Engineer: A lone methionine marks the site on our target, a nuclear transport factor 2 family protein from Bacteroidota, where helix and strand lie side by side.

The target is: METTKTTESIAELTRKGTCIEFFSAYQDLDTERMINLATPEATVSFQPLGEGGKGLFREFGKAVWGLLMDCFPDIDNTVDSMYSEDDTVTCKVAIFGTQEKEFMGLPSKGLKFNSDHIFVFRFDENDKITDVSINWNHENFVAQLTGA

The starting 74-residue minibinder is: ETEYERRKKRYQEIARRKLDRWLEKRLESQKDEYSEEQLERYRKKAEEKIEKLVEDASKGGPTSLNLRGVLLEN

Modelled complex:
């Protein structure tokens, strides 16, 4: 038997809107708009990077996204799906760009990448971001940028 | 206007602006690889999908803002 919801709650709409604003700001290379969507204590985890990929959203996240924007000035994304459950919104996102500078030890060969990412955004009761866990296939990302 | 309606309009506005910007960049980057007729066909398809995605974002259920429908891969 089909089960349908014809209306999202205000919280669900607000949270999905925040996620789209984050990726819109990312598309605009605007790290301030990105970090302003989160609480001051919010955390980020770039999961393939292990412990070295964790930090404060407003400091470490801002630095990583800023570095990506500097090294891939045409960086852009498509948000392929979002779903809201409990206090999270899970986003499947393709991120892509052309390397113009050395990035994290990878010399620039002027190559392009297109990498599927999963972002899991977590929210507080005020619908502000408190944590983001980000996963992608890092070996594939490196292979694309090195020509392997 | 209810708070729900205000939030829905805001969400739809952001989504449309992002999709429109993506489409504009994509068409411009591909204009030397496609004829004007091909680009116009793609524009129309993409605009229809953008309109549907924006409209569907307000209808509930598992929500998908699937931009693959606006990609010019075919």
């Amino acid at each position: 038997m089909e089960t349908t919801k014809t209306t999202e709650s205000i919280a669900e709409l607000t949270r999905k809107g925040t996620c789209i604003e984050f990726f819109s700001a990312y598309q605009d290379l605007d790290t301030e708009r990105m970090i302003n969507l989160a609480t001051p204590e919010a955390t980020v985890s770039f999961q393939p990077l292990g412990e070295g990929g964790k930090g404060l959203f407003r400091e470490f996240g801002k630095a990583v996204w800023g570095l990506l924007m500097d090294c891939f000035p045409d960086i852009d994304n498509t948000v392929d799906s979002m779903y809201s459950e409990d206090d999270t919104v899970t986003c499947k996102v393709a991120i892509f760009g052309t390397q113009e500078k050395e990035f994290m030890g990878l010399p620039s060969k002027g190559l392009k990448f297109n990498s599927d990412h999963i972002f899991v955004f977590r929210f507080d009761e005020n619908d502000k971001i408190t944590d983001v866990s980000i996963n992608w296939n890092h070996e594939n990302f490196v292979a694309q940028l090195t020509g392997a | 206007e209810t708070e729900y309606e205000r939030r829905k309009k805001r969400y739809q506005e952001i989504a449309r602006r992002k999709l429109d910007r993506w489409l504009e960049k994509r068409l411009e980057s591909q204009k030397d690889e496609y004829s004007e007729e091909q680009l116009e066909r793609y524009r129309k398809k993409a605009e229809e999908k953008i309109e549907k995605l924006v409209e569907d974002a307000s209808k509930g259920g598992p929500t998908s803002l699937n931009l693959r429908g606006v990609l010019l891969e075919n």

Analyst: Every structure here, and every gain, loss or tie, is computed rather than measured. The binder's first helix lies along the target's helical stretch from Ile10 to Asp28, while a binder loop meets the target strand around Asp80.

Engineer: Binder Arg7 rests on target Leu13, and loop residue Leu65 on target Ile20. Does Arg7→His + Leu65→Val enhance binding?

Analyst: No, it reduces predicted binding. His7 touches target Ile10 and Leu13, but Val65 has no lasting contact. The shorter loop side chain may be responsible, though neither substitution is isolated.

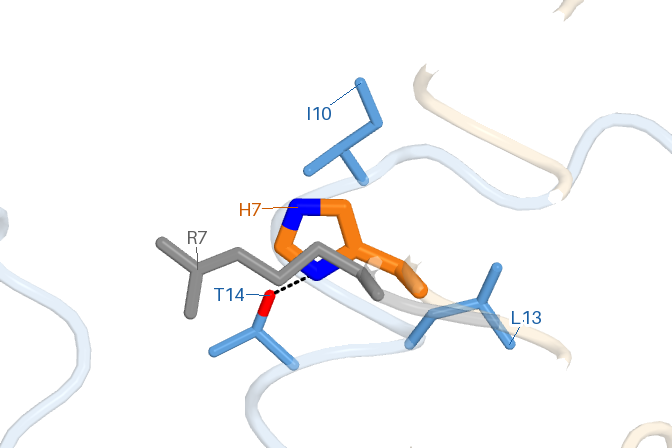
Arg7→His near target Ile10, Leu13 and Thr14, with the old side chain gray, the new orange and target residues blue. Throughout, dashed lines are the polar contacts of just the one model drawn; some don't hold up in repeat predictions, and the text doesn't count them.

Engineer: Binder Tyr4 touches target Thr7, Ile10 and Leu13, and Leu65 touches target Ile20. Would Tyr4→Met + Leu65→Phe be a stronger or weaker candidate?

Analyst: Neither; it is predicted to be equivalent. Met4 meets target Ser9 and Ile10. Phe65 lies against target Ile20, Val79 and Met82, with a backbone hydrogen bond to Val79. Both positions seem to tolerate these hydrophobic alternatives.

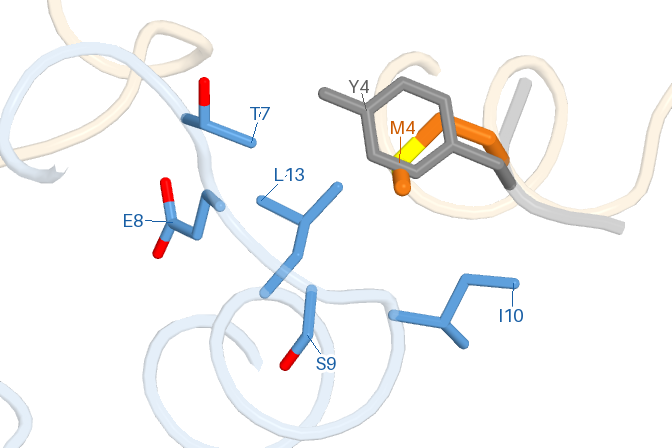
Tyr4→Met beside target Thr7, Ser9, Ile10 and Leu13.

Engineer: On the binder helix, Tyr11 contacts target Lys16, Gly17, Ile20 and Met82. True or false: with Tyr11→Asn, the binder binds less well.

Analyst: False; it is predicted to bind better, and becomes the parent sequence for further variants. Asn11 hydrogen-bonds to the backbone of target Leu13. A compact polar group probably fits this close approach between helices better than a ring.

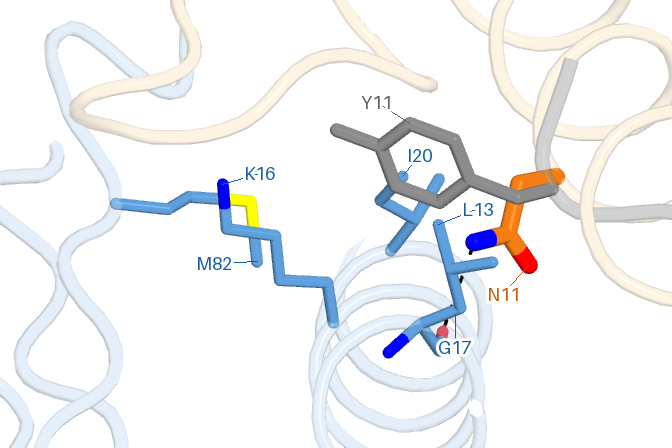
Tyr11→Asn among target Leu13, Lys16, Gly17, Ile20 and Met82.

Engineer: In the binder loop, Asn66 leans on target Asp80. Briefly: Asn66→Trp and binding?

Analyst: Impairs it, in the prediction. Trp66 finds no stable partner, suggesting that a bulky ring is a poor replacement for a small amide beside this carboxylate.

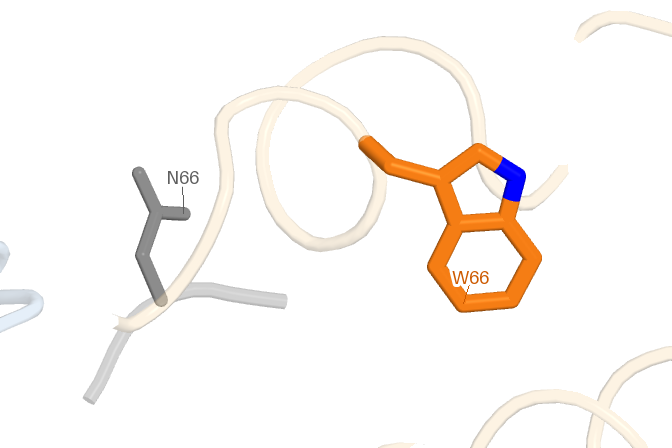
Asn66→Trp, with the old binder laid onto the new pose and no target residue near enough to draw.

Engineer: Binder Thr63 hydrogen-bonds to target Lys16 and meets target Met82 through packing and a backbone bond. Evaluate the effect of Thr63→Trp on affinity.

Analyst: No discernible effect on computed affinity. Trp63 keeps the Met82 interactions and trades the Lys16 bond for contact with target Ile20, perhaps an even exchange.

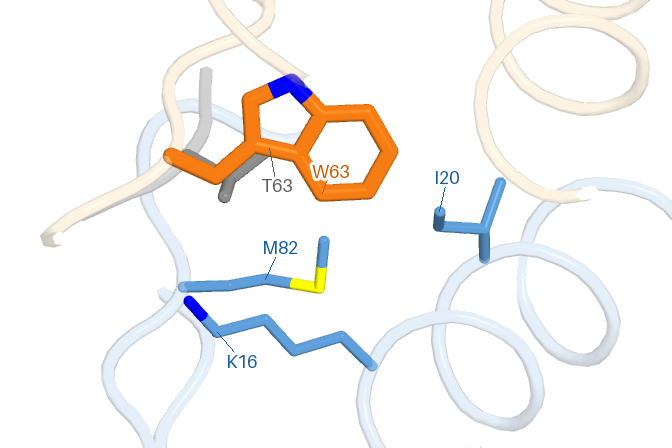
Thr63→Trp beside target Lys16, Ile20 and Met82.

Engineer: Binder Asn11 bonds to target Leu13's backbone, and Asn66 touches target Asp80. Does Asn11→Glu + Asn66→Gln enhance binding?

Analyst: No, it sharply reduces predicted binding. No reliable arrangement of the complex emerges, so contacts cannot explain it. Glutamate's carboxylate cannot donate a hydrogen bond as asparagine can, but Gln66 may also contribute.

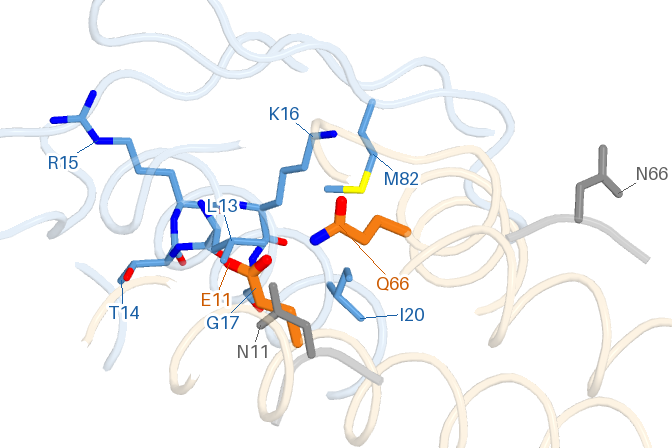
Asn11→Glu + Asn66→Gln laid onto the earlier pose, near target Leu13, Lys16, Gly17 and Met82.

Engineer: Binder Ser64 hydrogen-bonds to target Asp80's backbone. Would Ser64→Asp be a stronger or weaker candidate?

Analyst: Neither; it seems equivalent as modelled. Asp64 only grazes target Val79 and Asp80, so the serine's bond appears dispensable.

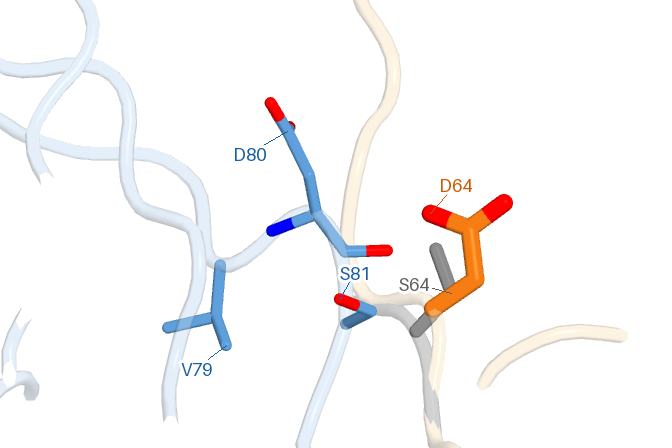
Ser64→Asp beside target Val79, Asp80 and Ser81.

Engineer: Binder Tyr4 covers target Ile10 and Leu13. Binder Lys18 lies against target Phe23 and Ser24 and hydrogen-bonds to Gln27 and Asn77. True or false: Tyr4→Asn + Lys18→Thr binds less well than the parent sequence.

Analyst: True, far less well by prediction, and the binder cannot be placed with confidence. Losing either hydrophobic cover or lysine's reach could be responsible.

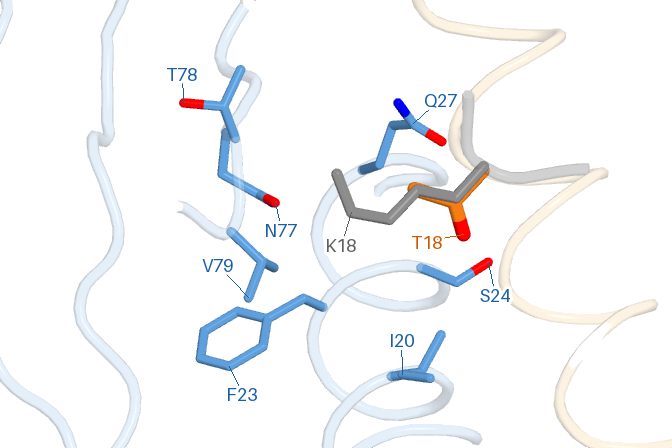
Lys18→Thr laid onto the earlier pose, near target Phe23, Ser24, Gln27 and Asn77.

Engineer: Binder Ile14 sits against target Ile20 and Glu21, and Lys25 bonds to target Gln27's backbone. Briefly: Ile14→Lys + Lys25→Gln and binding?

Analyst: It is expected to impair it severely. There is no trustworthy complex to inspect. A long, charged side chain may fit badly against target Ile20, though Gln25 cannot be ruled out.

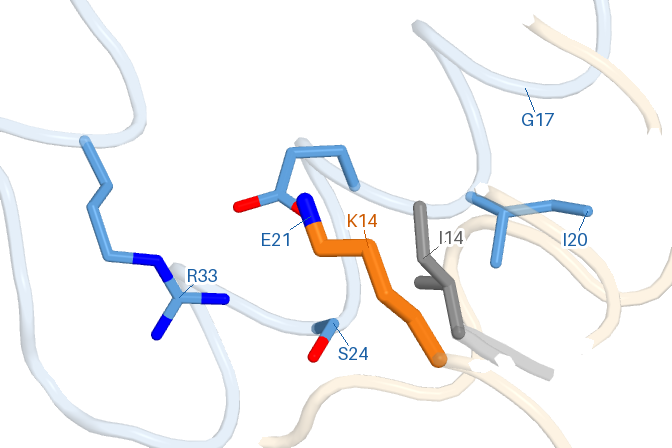
Ile14→Lys laid onto the earlier pose, near target Gly17, Ile20, Glu21 and Ser24.

Engineer: Binder Ala15 just brushes target Ile20, while Lys18 spans from target Phe23 to Asn77. Evaluate Ala15→Gly + Lys18→Arg.

Analyst: Predicted affinity decreases greatly, leaving no dependable pose. Arginine keeps the charge, but its broad tip may not fit where lysine's does, and glycine may also loosen the binder helix.

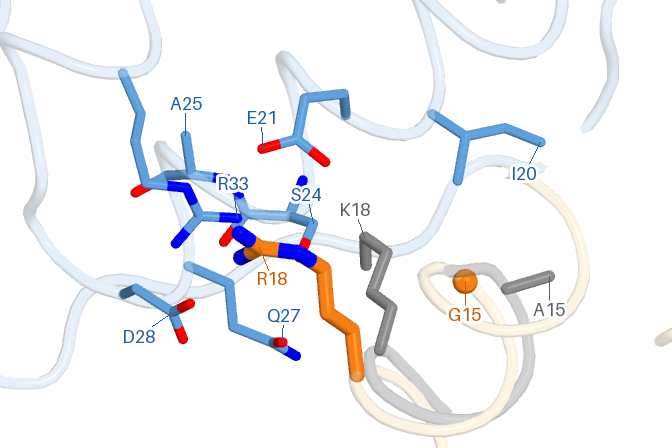
Ala15→Gly + Lys18→Arg laid onto the earlier pose, near target Ile20, Ser24, Gln27 and Asp28.

Engineer: Binder Tyr4 contacts target Ile10 and Leu13, and Thr63 bonds to target Lys16 and Met82. Does Tyr4→Leu + Thr63→Val enhance binding?

Analyst: Yes, it enhances predicted binding, and both substitutions join the parent sequence. Leu4 keeps tyrosine's partners, while Val63 packs against target Lys16 and retains the Met82 backbone bond. Binder Lys8 gains contact with target Leu13, and Arg10 a salt bridge to target Glu21. Aliphatic side chains may suit both patches, but the credit cannot be divided.

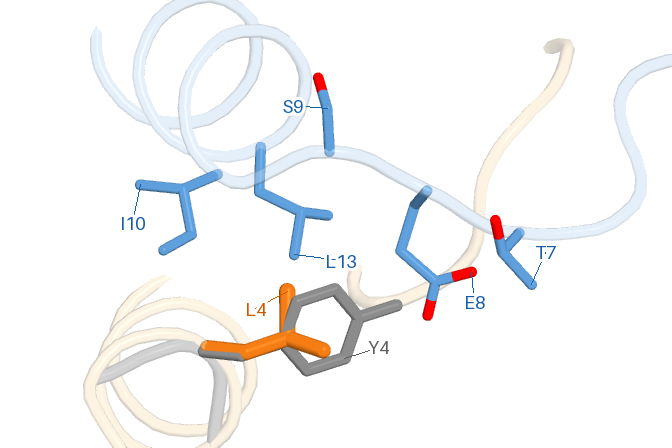
Tyr4→Leu beside target Thr7, Ile10 and Leu13.

Engineer: Binder Leu65 touches target Ile20 and pairs backbones with target Val79. Would Leu65→Tyr be a stronger or weaker candidate?

Analyst: Weaker, the prediction suggests. Tyr65 touches both residues but lacks the backbone bond, and binder Asn66 loses its bond to target Asp80. Since phenylalanine seems tolerated in an earlier pair, the hydroxyl may be what unsettles the loop.

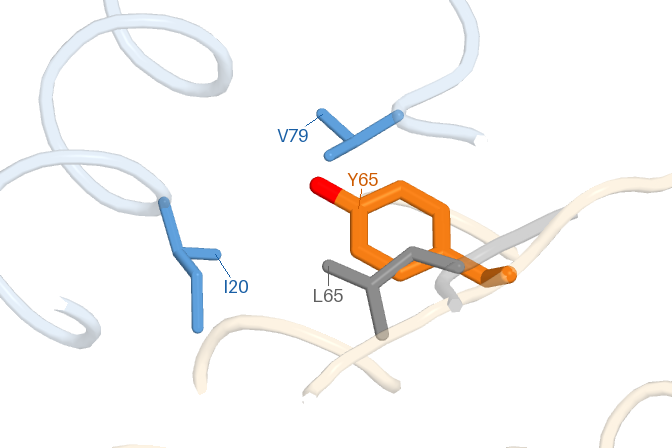
Leu65→Tyr beside target Ile20 and Val79.

Engineer: Binder Lys18 engages target Phe23, Ser24, Gln27 and Asn77, while loop residue Gly60 skims target Glu8, Glu12 and Lys16. True or false: Lys18→Ser + Gly60→Tyr binds less well than the parent sequence.

Analyst: True, modelled binding is much weaker. Ser18 holds only target Gln27. Tyr60 meets target Val79, while binder Gly61 and Val63 lose target Lys16. Serine is probably too short to reach the strand, and the altered loop may add to the cost.

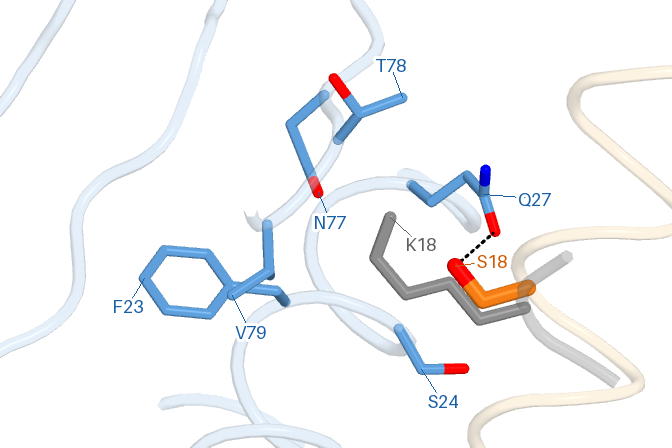
Lys18→Ser near target Phe23, Ser24, Gln27 and Asn77.

Engineer: Binder Arg7 touches target Leu13 and hydrogen-bonds to target Thr14; Gly60 makes only glancing contact. Briefly: Arg7→Asn + Gly60→Tyr and binding?

Analyst: Impairs it, as computed. Asn7 preserves arginine's contacts, but Tyr60 has no consistent partner and binder Val63 again loses target Lys16. That recurrence suggests the loop prefers glycine, although Gly60→Tyr never appears alone.

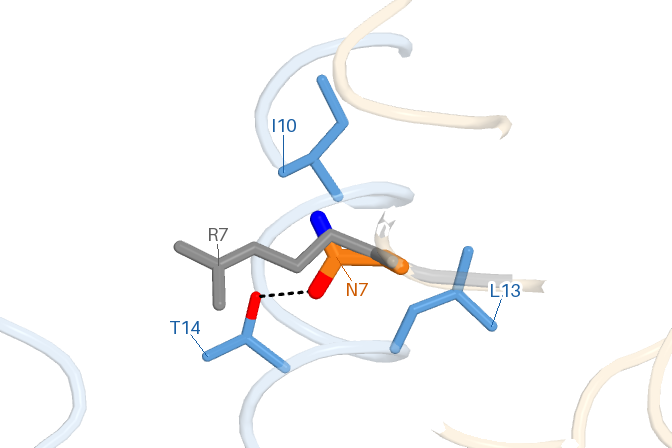
Arg7→Asn beside target Ile10, Leu13 and Thr14.

Engineer: Binder Asn11 and Lys25 bond to the target backbone at Leu13 and Gln27, respectively. Evaluate Asn11→Thr + Lys25→His.

Analyst: Predicted affinity decreases. Thr11 keeps the Leu13 bond and His25 bonds to target Asp76 instead, so the contacts offer no clear explanation.

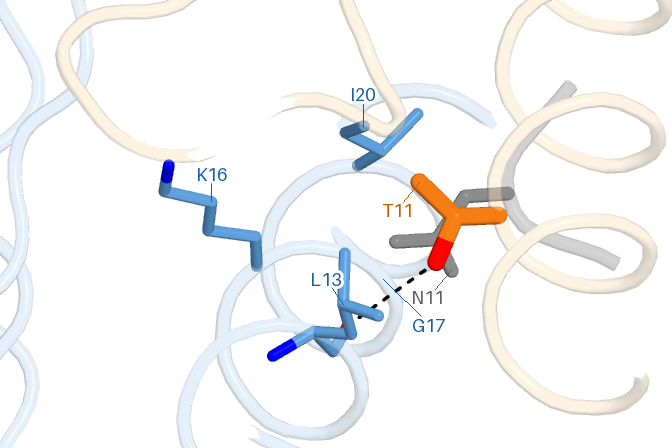
Asn11→Thr among target Leu13, Lys16, Gly17 and Ile20.

Engineer: Binder Arg10 forms a salt bridge with target Glu21. Binder Arg17 bonds to target Ser24, near the likewise positive target Arg33. Does Arg10→Leu + Arg17→Asp enhance binding?

Analyst: No, predicted binding is essentially unaltered. Leu10 makes no persistent contact and Asp17 hardly reaches Ser24, but binder Arg21 gains bonds to target Ser24 and Gln27. These, with less charge repulsion, may offset the losses.

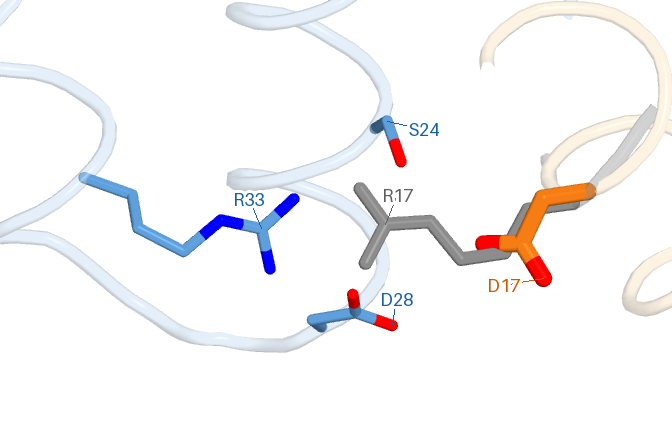
Arg17→Asp near target Ser24, Asp28 and Arg33.

Engineer: Binder Arg7 contacts target Leu13 and Thr14, and binder Ile14 rests on target Ile20 and Glu21. Would Arg7→Val + Ile14→Thr be a stronger or weaker candidate?

Analyst: Stronger, by prediction, and this becomes the parent sequence. Val7 stays on target Leu13, and binder Thr14 keeps isoleucine's partners. Binder Arg10 shifts to target Gly17 and the backbone of target Thr14, while binder Arg17 takes over the Glu21 salt bridge. Smaller side chains may let the helices settle together, though neither is assessed alone.

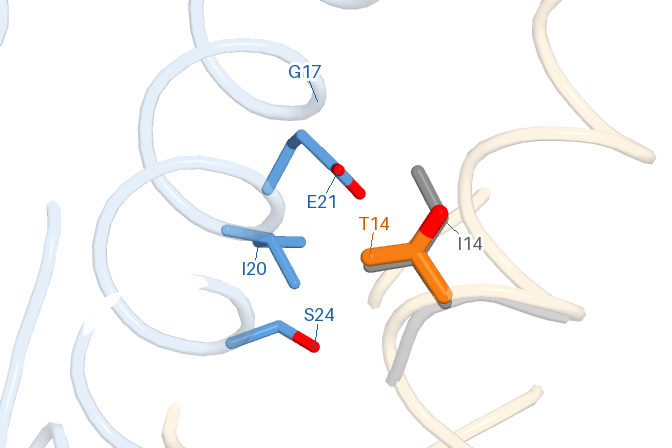
Ile14→Thr beside target Gly17, Ile20, Glu21 and Ser24.

Engineer: Binder Asn11 still bonds to target Leu13's backbone. True or false: Asn11→Phe binds less well than the parent sequence.

Analyst: True, it is expected to bind less well. Phe11 spreads over target Leu13, Lys16, Gly17 and Ile20, but the hydrogen bond disappears. Binder Lys8 loses its salt bridge to target Glu8, and Arg10 its hold on target Thr14 and Gly17. As with tyrosine, broader packing apparently fails to replace a close polar fit.

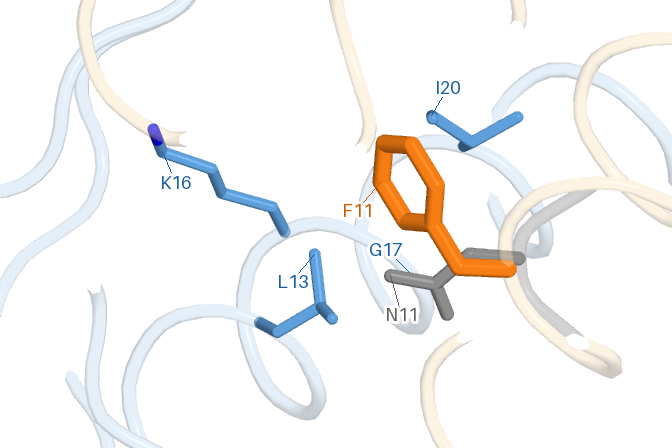
Asn11→Phe among target Leu13, Lys16, Gly17 and Ile20.

Engineer: Binder Lys18 links target Phe23, Ser24 and Gln27 with Asn77, and Val63 contacts target Lys16 and Met82. Briefly: Lys18→Ala + Val63→Thr and binding?

Analyst: Impairs it greatly, in the prediction. Thr63 keeps valine's contacts, whereas Ala18 merely grazes target Gln27. That points to the missing lysine as the likelier cause.

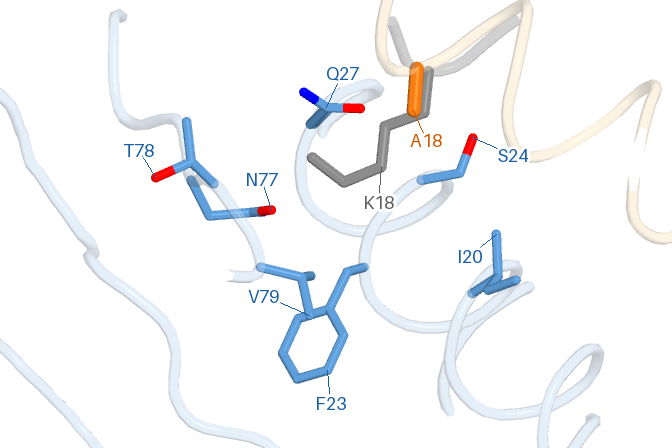
Lys18→Ala near target Phe23, Ser24, Gln27 and Asn77.

Engineer: Which variant ranks best overall?

Analyst: The one carrying Tyr4→Leu + Arg7→Val + Tyr11→Asn + Ile14→Thr + Thr63→Val. It has a confidently modelled interface and is predicted to bind far better than the start.

Its sequence is: ETELERVKKRNQETARRKLDRWLEKRLESQKDEYSEEQLERYRKKAEEKIEKLVEDASKGGPVSLNLRGVLLEN

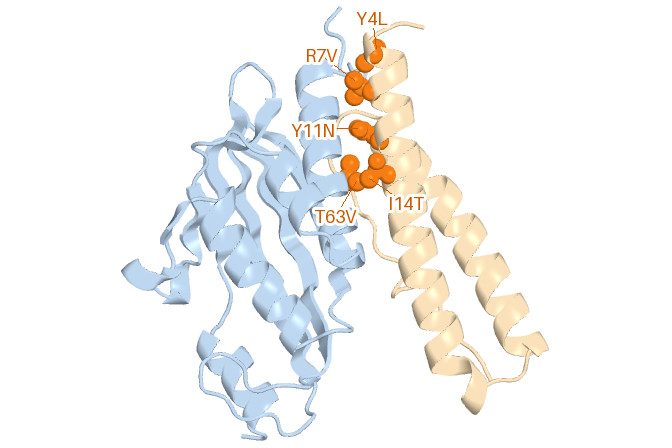
The whole final complex, with the target pale blue, the binder pale orange and side chains that differ from the start as orange spheres.

Engineer: What does this target want from a binder?

Analyst: The predictions favor lysine at binder position 18, lying across target Phe23 and Ser24 and bonding to both backbone and side chain of target Asn77. Every variant replacing it fares far worse, although each carries a second substitution. Earlier on the helix, they favor compact side chains: Leu4 and Val7 against the hydrophobic target Ile10 and Leu13, Asn11 bonding to the target backbone, and binder Thr14 against target Ile20 and Glu21. Of these, only Asn11 shows its benefit in isolation.

In the binder loop, they favor Val63 and Leu65, which combine nonpolar packing with backbone bonds to target Met82 and Val79, and a small amide at position 66 beside target Asp80. Binder positions 10, 17, 63 and 64 tolerate some change. The predictions argue against aromatic rings at position 11, tyrosine at 65 and tryptophan at 66 and, less certainly because the evidence comes from pairs, lysine at 14 and tyrosine at 60.